The surface this binder covers on a protein-tyrosine-phosphatase from Peronosporaceae is a hydrophobic patch among helices, bordered by charged side chains and an exposed strand. The binder has 76 residues and meets it with helices, loops and a short strand.

Target sequence: MSFMPHVNDLVSRGVRAVVNMCDEYAGPEKQYKRQHIQQLRLPTVDHAEPSLSALEAAVSFIRAQKQRGVRTYVHCKAGSGRSAAVALCWLVAHRGMTPQEAQTYLNEKRQVRPSLYLQPNVRAFCNKISGE

Starting binder: DNFFERYYRNASPEEKRAFLRRLRRLARSDDLDPEMRRKVREFVRRAEGDGDASPEEVRSFMAAYRRHLFSGFDGQ

Predicted starting complex, target first:
């Protein structure tokens, strides 16, 4: 079974941007081009935490797309939390949450790693938000 | 009730002030659509007025805030 919605499903949701956190899967790049979907690839080894630069790039990309009215889909595989780490950083950077609030909220909503907010790169990301 | 309603209801005065400061910063940013920005500003005004926001005001705001968290952002 595919861990991804079909490109047609993404289009029907109004998605025209994708953040792909997989190093193991390039995504359907030909179909994305055909449907005018911009893919940002931020390859992260499955089961590893994303790099700080990947977290920053993902969050910045989502914000830039949102400012243009473009909906962005963020995914990894059924993985341990690469895309969930991005979601946590988004909530902290752009939705007014503390890292602990974002972690607790995400755990309540779905199965994510219980300690994403303690990953070194996530901590570094979140400290820059509070330090600025 | 949702996570944010429980959080606010149980927060100390200092924790509430910190949360309201974050909401004020959020309302000044480009991160909210106009409808949500208005709701954030109104909630902050009510919460900082004489007496805290009422339980119904807290519940109503936190429901809207929860629905807004991932607007424009989809995920697994």

All structures and effects on binding described here come from a computational prediction, not from laboratory measurement. Each variant carries one binder mutation and is compared with the running best, initially the starting design.

Q: Phe3, in the binder's first helix, rests against target Glu101, Thr104, Tyr105 and Glu108. What does asparagine in place of Phe3 do?

A: Predicted affinity falls sharply, and no reliable bound arrangement emerges. A small polar amide probably cannot replace the ring's nonpolar packing.

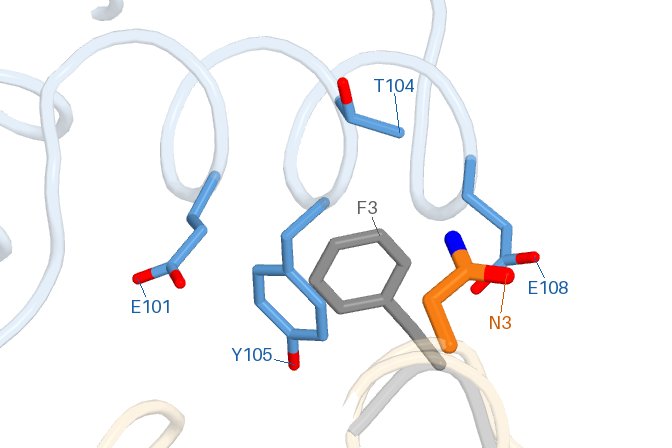
Asparagine (orange) in place of Phe3 (gray), overlaid on the earlier pose, with target Glu101, Thr104, Tyr105 and Glu108 (blue). In every panel, a dashed line is a polar contact in that particular model; a bond that most other predictions lack is treated as absent in the text.

Q: What about leucine in place of Tyr65, a fourth-helix residue that hydrogen-bonds to the backbone of target Arg95?

A: There is a large fall in predicted affinity, and the binder's placement becomes uncertain. Leucine lacks the hydroxyl for that bond, which may be why.

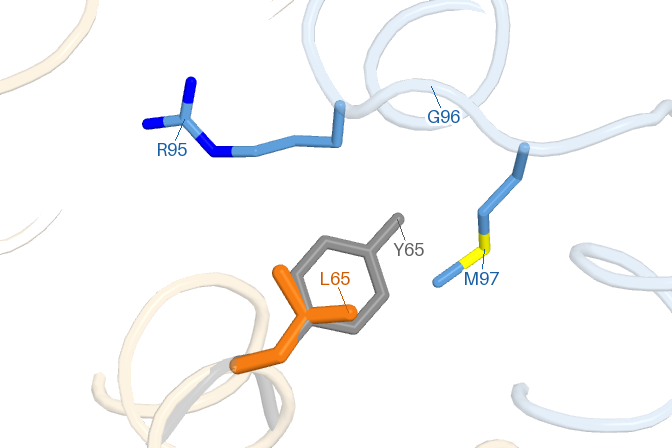
Leucine in place of Tyr65, overlaid on the earlier pose, with target Arg95, Gly96 and Met97.

Q: Leu26, in the second helix, leans on target Arg95. How does phenylalanine in place of Leu26 fare?

A: Predicted affinity falls steeply, leaving no trustworthy complex. The ring may be too bulky here.

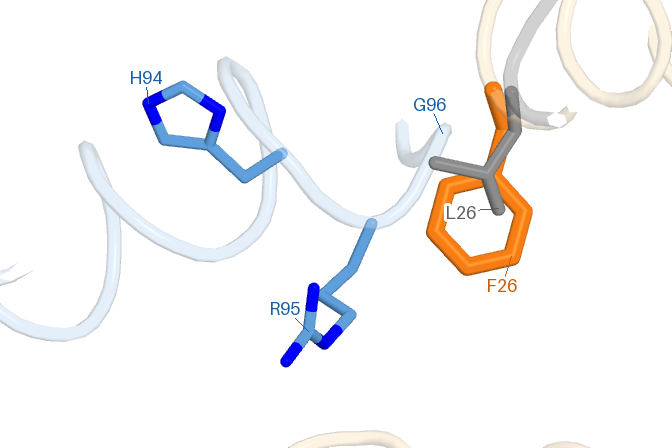
Phenylalanine in place of Leu26, with target His94, Arg95 and Gly96.

Q: And aspartate in place of Leu26, beside the same arginine?

A: Again predicted affinity falls far, with the docking unresolved. A salt bridge is conceivable, but both results suggest that leucine's particular nonpolar shape matters more.

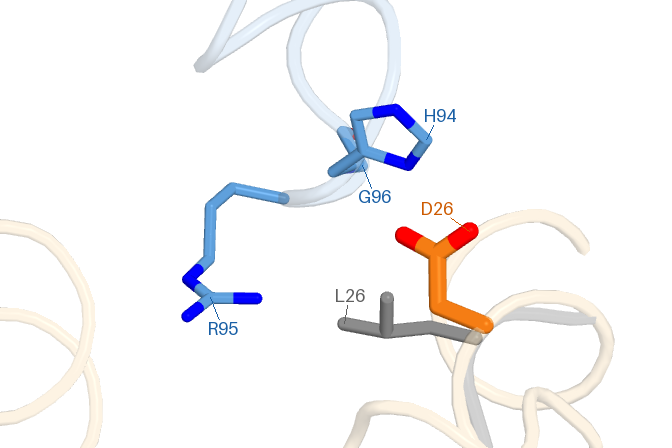
Aspartate in place of Leu26, overlaid on the earlier pose, with target His94, Arg95 and Gly96.

Q: Loop residue Leu32 only grazes target Arg95. What follows from glutamine in place of Leu32?

A: Predicted affinity falls sharply, although glutamine hydrogen-bonds to target Arg95 and the backbone of His94. Binder Leu26 and Asp31 gain some packing, but Asp31 loses its backbone hydrogen bond to Arg95. Perhaps leucine holds the loop in a shape worth more than the new bonds.

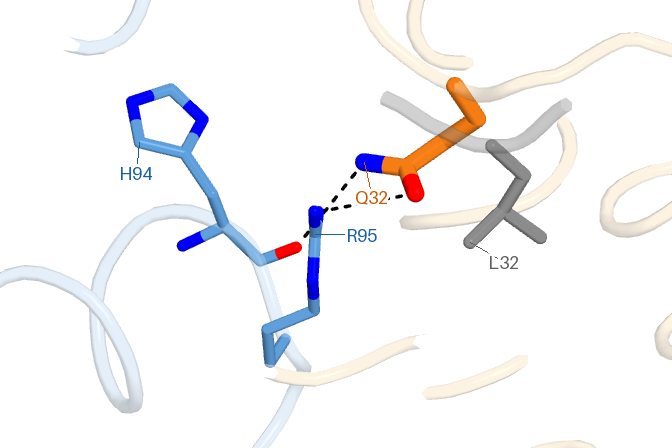
Glutamine in place of Leu32, with target His94 and Arg95.

Q: Ser71, in the loop before the binder's strand, hydrogen-bonds to target Arg95. What happens with methionine in place of Ser71?

A: A steep fall in predicted affinity follows, without a dependable binding geometry. This spot probably needs a small hydrogen-bonding side chain.

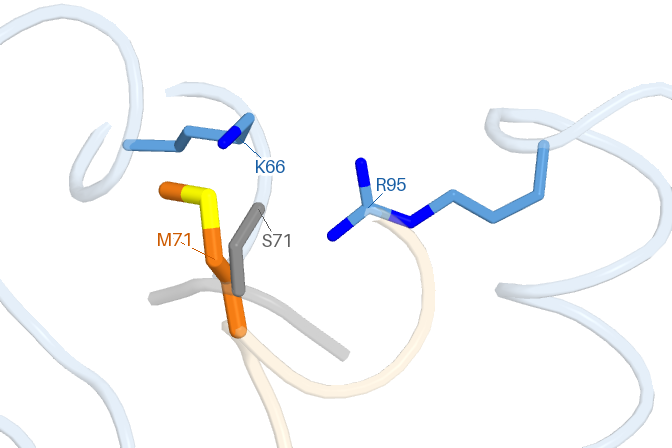
Methionine in place of Ser71, with target Lys66 and Arg95.

Q: What does tryptophan do in place of Arg6, the first helix's salt-bridge partner for target Glu108?

A: Predicted affinity falls heavily, and the binder cannot be placed with confidence. Losing the charge pair is a plausible cause, as is the added bulk.

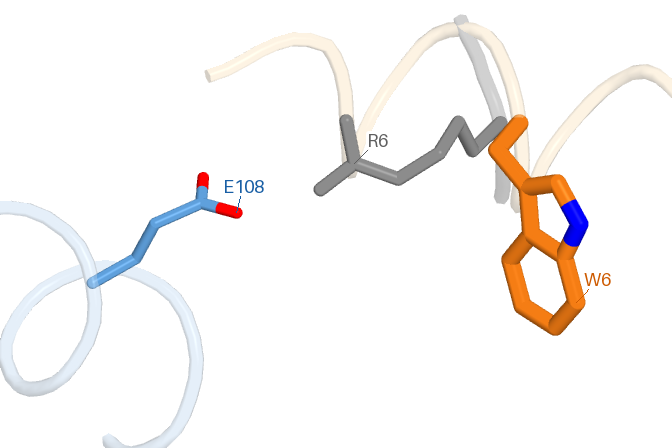
Tryptophan in place of Arg6, overlaid on the earlier pose, with target Glu108.

Q: Leu69, in the fourth helix, nestles among target Leu91, Arg95, Met97 and Tyr105, while its backbone bonds to Trp90 and Arg95. What about tryptophan in place of Leu69?

A: The fall in predicted affinity is large, and no convincing complex forms. Such an enclosed site probably has no room for a double ring.

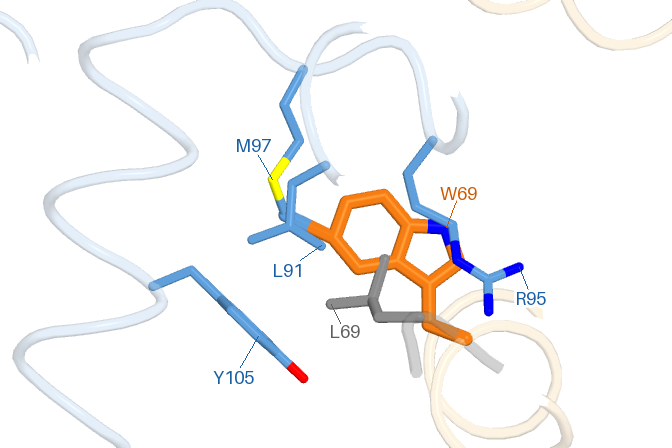
Tryptophan in place of Leu69, with target Leu91, Arg95, Met97 and Tyr105.

Q: Arg25, in the second helix, has no consistent contact with the target. How does glutamine in place of Arg25 fare?

A: Predicted affinity falls sharply, and the binding mode becomes unclear. The contacts do not explain this result.

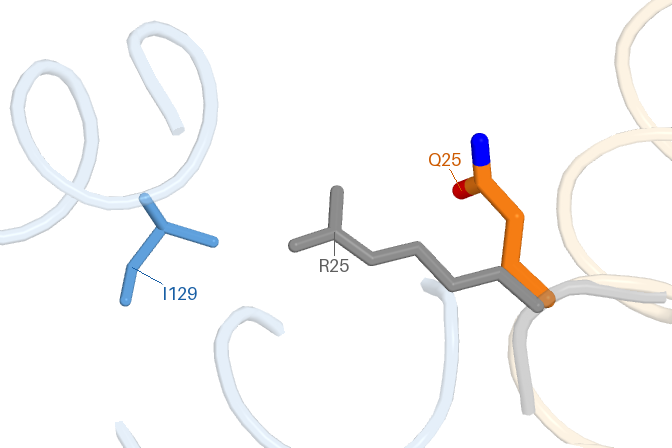
Glutamine in place of Arg25, with target Ile129.

Q: Binder Arg66, in the fourth helix, lies near another positive charge, target Lys109. What comes of methionine in place of Arg66?

A: Predicted affinity falls a long way, with no reliable structure to show why. Simply removing the like charge is apparently not enough, and the position may prefer a polar group.

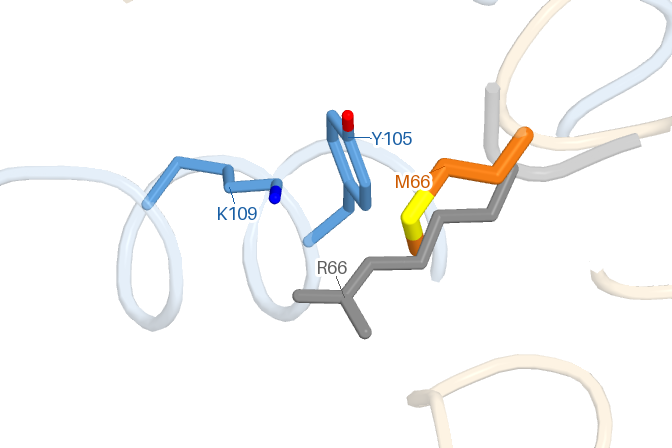
Methionine in place of Arg66, with target Tyr105 and Lys109.

Q: Phe4, in the first helix, touches target Met97 and Tyr105. What does methionine in place of Phe4 do?

A: Predicted affinity rises, and this variant replaces the starting design as the running best. Met4 keeps only the Met97 contact, while binder Ser71 gains a hydrogen bond to target Lys66. A flexible side chain may let the binder settle more comfortably.

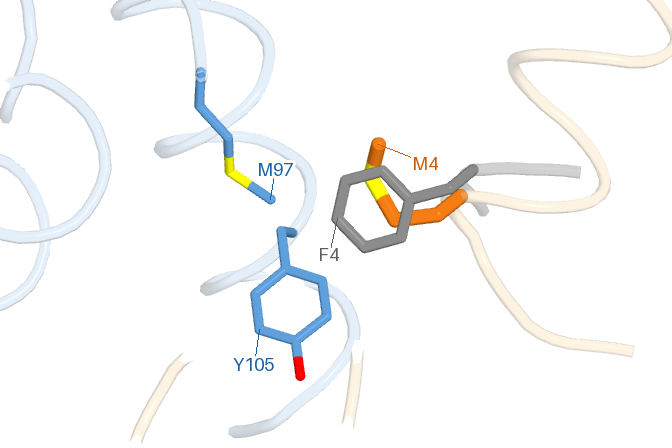
Methionine in place of Phe4, with target Met97 and Tyr105.

Q: Phe70, in the fourth helix, now contacts target Ala87, Trp90, Leu91, Tyr105 and Leu106. What about leucine in place of Phe70?

A: Predicted affinity holds about level, so Phe70 stays. Leucine reaches target Leu91, Tyr105 and Lys109, and contacts shift at binder Arg66 and Gln76. A smaller hydrophobic group seems adequate.

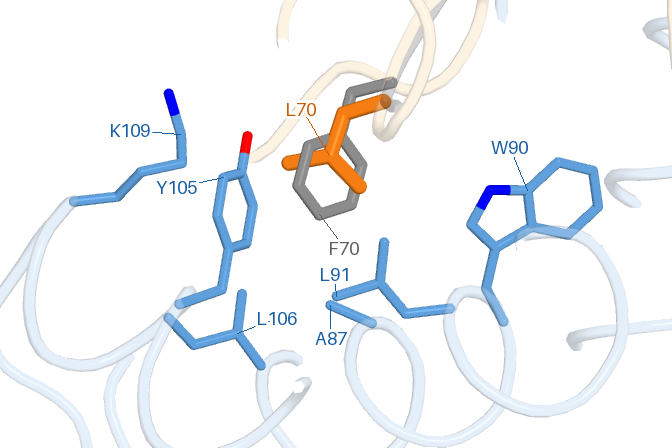
Leucine in place of Phe70, with target Ala87, Trp90, Leu91, Tyr105, Leu106 and Lys109.

Q: From the binder's strand, Phe73 presses against target Ile62, Val74, Ala87 and Trp90. What happens with methionine in place of Phe73?

A: A rise in predicted affinity brings Met73 into the running best alongside Met4. It touches only Ile62 and Trp90, so the gain may reflect an easier fit, though the contacts alone do not establish that.

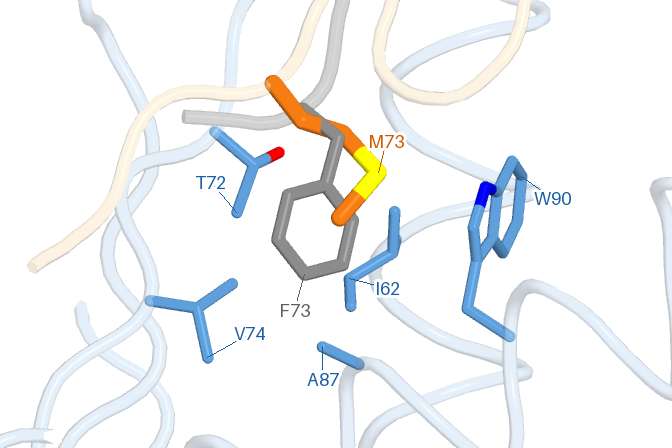
Methionine in place of Phe73, with target Ile62, Thr72, Val74, Ala87 and Trp90.

Q: Loop residue Asp31 forms a salt bridge with target Arg63, a hydrogen bond with His94 and, through its backbone, another with Arg95. How does glutamate in place of Asp31 fare?

A: Predicted affinity falls. Glutamate keeps the Arg63 and His94 contacts but loses the backbone bond to Arg95, the same bond lost with glutamine at 32. The extra carbon probably displaces the loop.

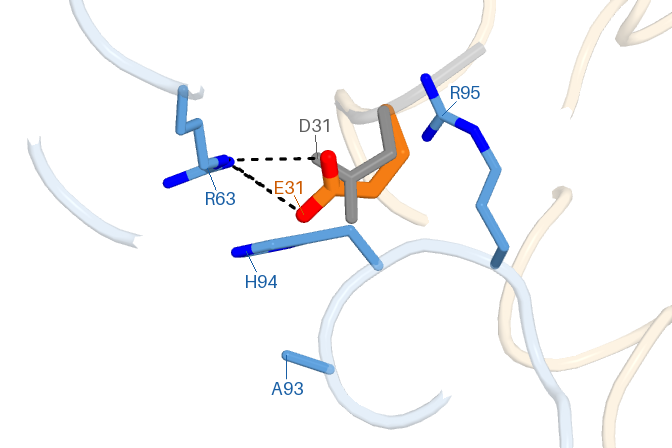
Glutamate in place of Asp31, with target Arg63, His94 and Arg95.

Q: Binder Arg66 now rests on target Tyr105, still close to Lys109. What does glutamate in place of Arg66 do?

A: Predicted affinity rises, and Glu66 joins the running best. It stays against Tyr105, hydrogen-bonds to it and forms a salt bridge with Lys109. Since methionine fares poorly here, the benefit likely depends on creating these attractions as well as removing a repulsion.

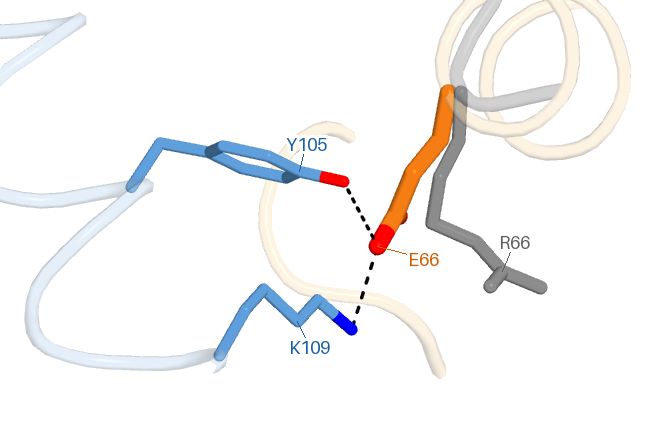
Glutamate in place of Arg66, with target Tyr105 and Lys109.

Q: Ser71 now hydrogen-bonds to target Lys66 through both backbone and side chain. What about aspartate in place of Ser71?

A: Predicted affinity is essentially unchanged, and serine remains. Aspartate makes salt bridges with target Lys66 and Arg95, which may merely repay the lost hydrogen bonds and the cost of stripping water from a charge.

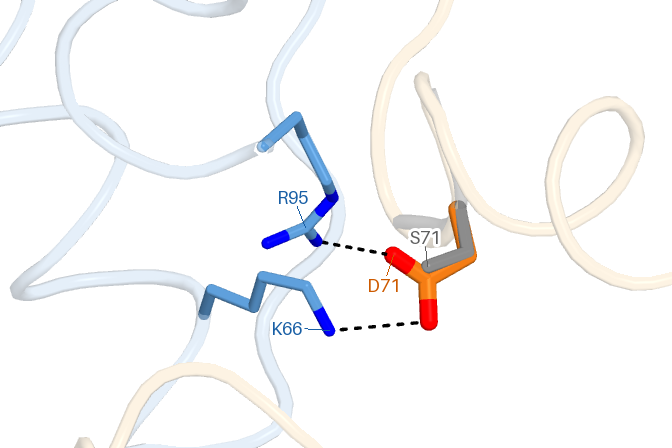
Aspartate in place of Ser71, with target Lys66 and Arg95.

Q: What follows from alanine in place of Glu56, a fourth-helix residue with no lasting target contact?

A: Predicted affinity barely moves, so Glu56 is kept. Alanine also makes no regular contact, suggesting that the position contributes little.

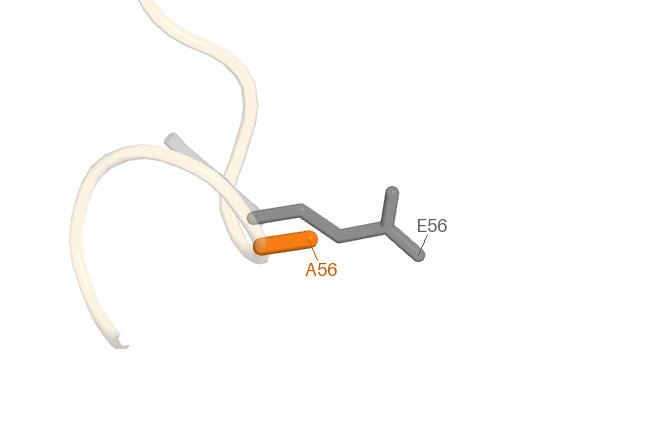
Alanine in place of Glu56, with no target residue near enough to show.

Q: Phe3 now lies against target Thr104, Tyr105 and Glu108. How does isoleucine in place of Phe3 fare?

A: Predicted affinity stays about the same, and Phe3 is retained. Isoleucine touches target Tyr105, Glu108 and Lys109, while binder Tyr7 shifts from target Glu101 to Thr104 and Glu108. Set beside asparagine, this suggests that hydrophobic bulk matters more than an aromatic ring.

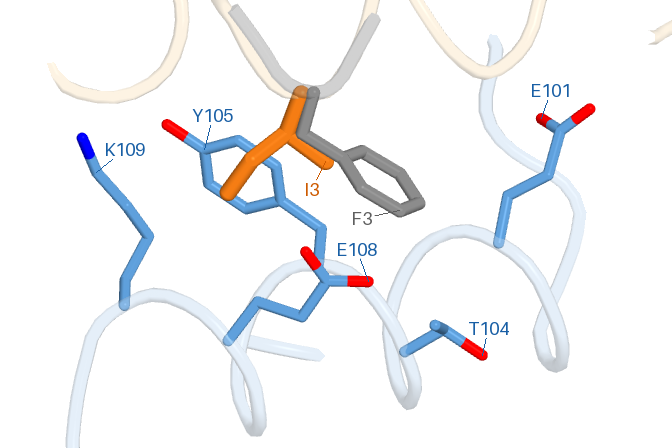
Isoleucine in place of Phe3, with target Glu101, Thr104, Tyr105, Glu108 and Lys109.

Q: Phe19, in the second helix, just brushes target Glu101. What happens with leucine in place of Phe19?

A: There is no clear change in predicted affinity, so the mutation is not kept. Leucine only skims target Gly96, and neither side chain appears to add much to the interface.

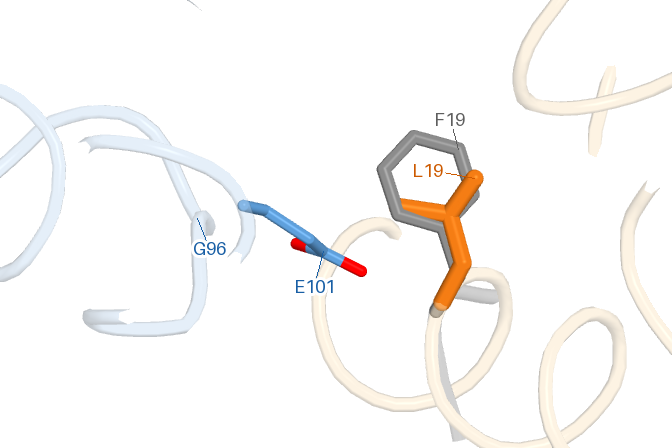
Leucine in place of Phe19, with target Gly96 and Glu101.

The best design overall carries methionine in place of Phe4, glutamate in place of Arg66 and methionine in place of Phe73. Its predicted affinity is far above that of the start, and its interface is modelled with confidence.

Final binder: DNFMERYYRNASPEEKRAFLRRLRRLARSDDLDPEMRRKVREFVRRAEGDGDASPEEVRSFMAAYERHLFSGMDGQ

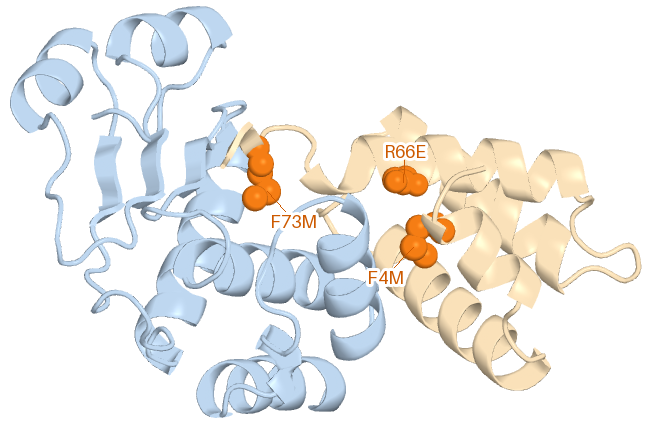
The final complex, with the target pale blue, the binder pale orange and the mutated side chains as orange spheres.

For this target, the predictions favor a hydrophobic centre of well-fitted side chains. Binder Leu69, phenylalanine or leucine at 70, and Met73 cover the patch around target Trp90 and Leu91. Met4 meets target Met97, Leu26 meets target Arg95, and phenylalanine or isoleucine at 3 lies against target Tyr105.

Around that centre, they favor matched polar partners: binder Glu66 with target Lys109 and Tyr105, Arg6 with target Glu108, Asp31 with target Arg63 and His94, Tyr65 with the backbone of target Arg95, and serine or aspartate at 71 with target Lys66. Binder Tyr7 and Arg22 also engage target Glu101, and the backbones of Gly72 and Asp74 pair with the target's strand, though no variant tests these positions.

The predictions argue against large rings at binder positions 26 and 69, small polar groups at 3 and 26, and hydrophobic replacements at 6, 65, 66 and 71. They also favor leaving Asp31 short and keeping Arg25 and Leu32, which matter despite having little or no contact with the target.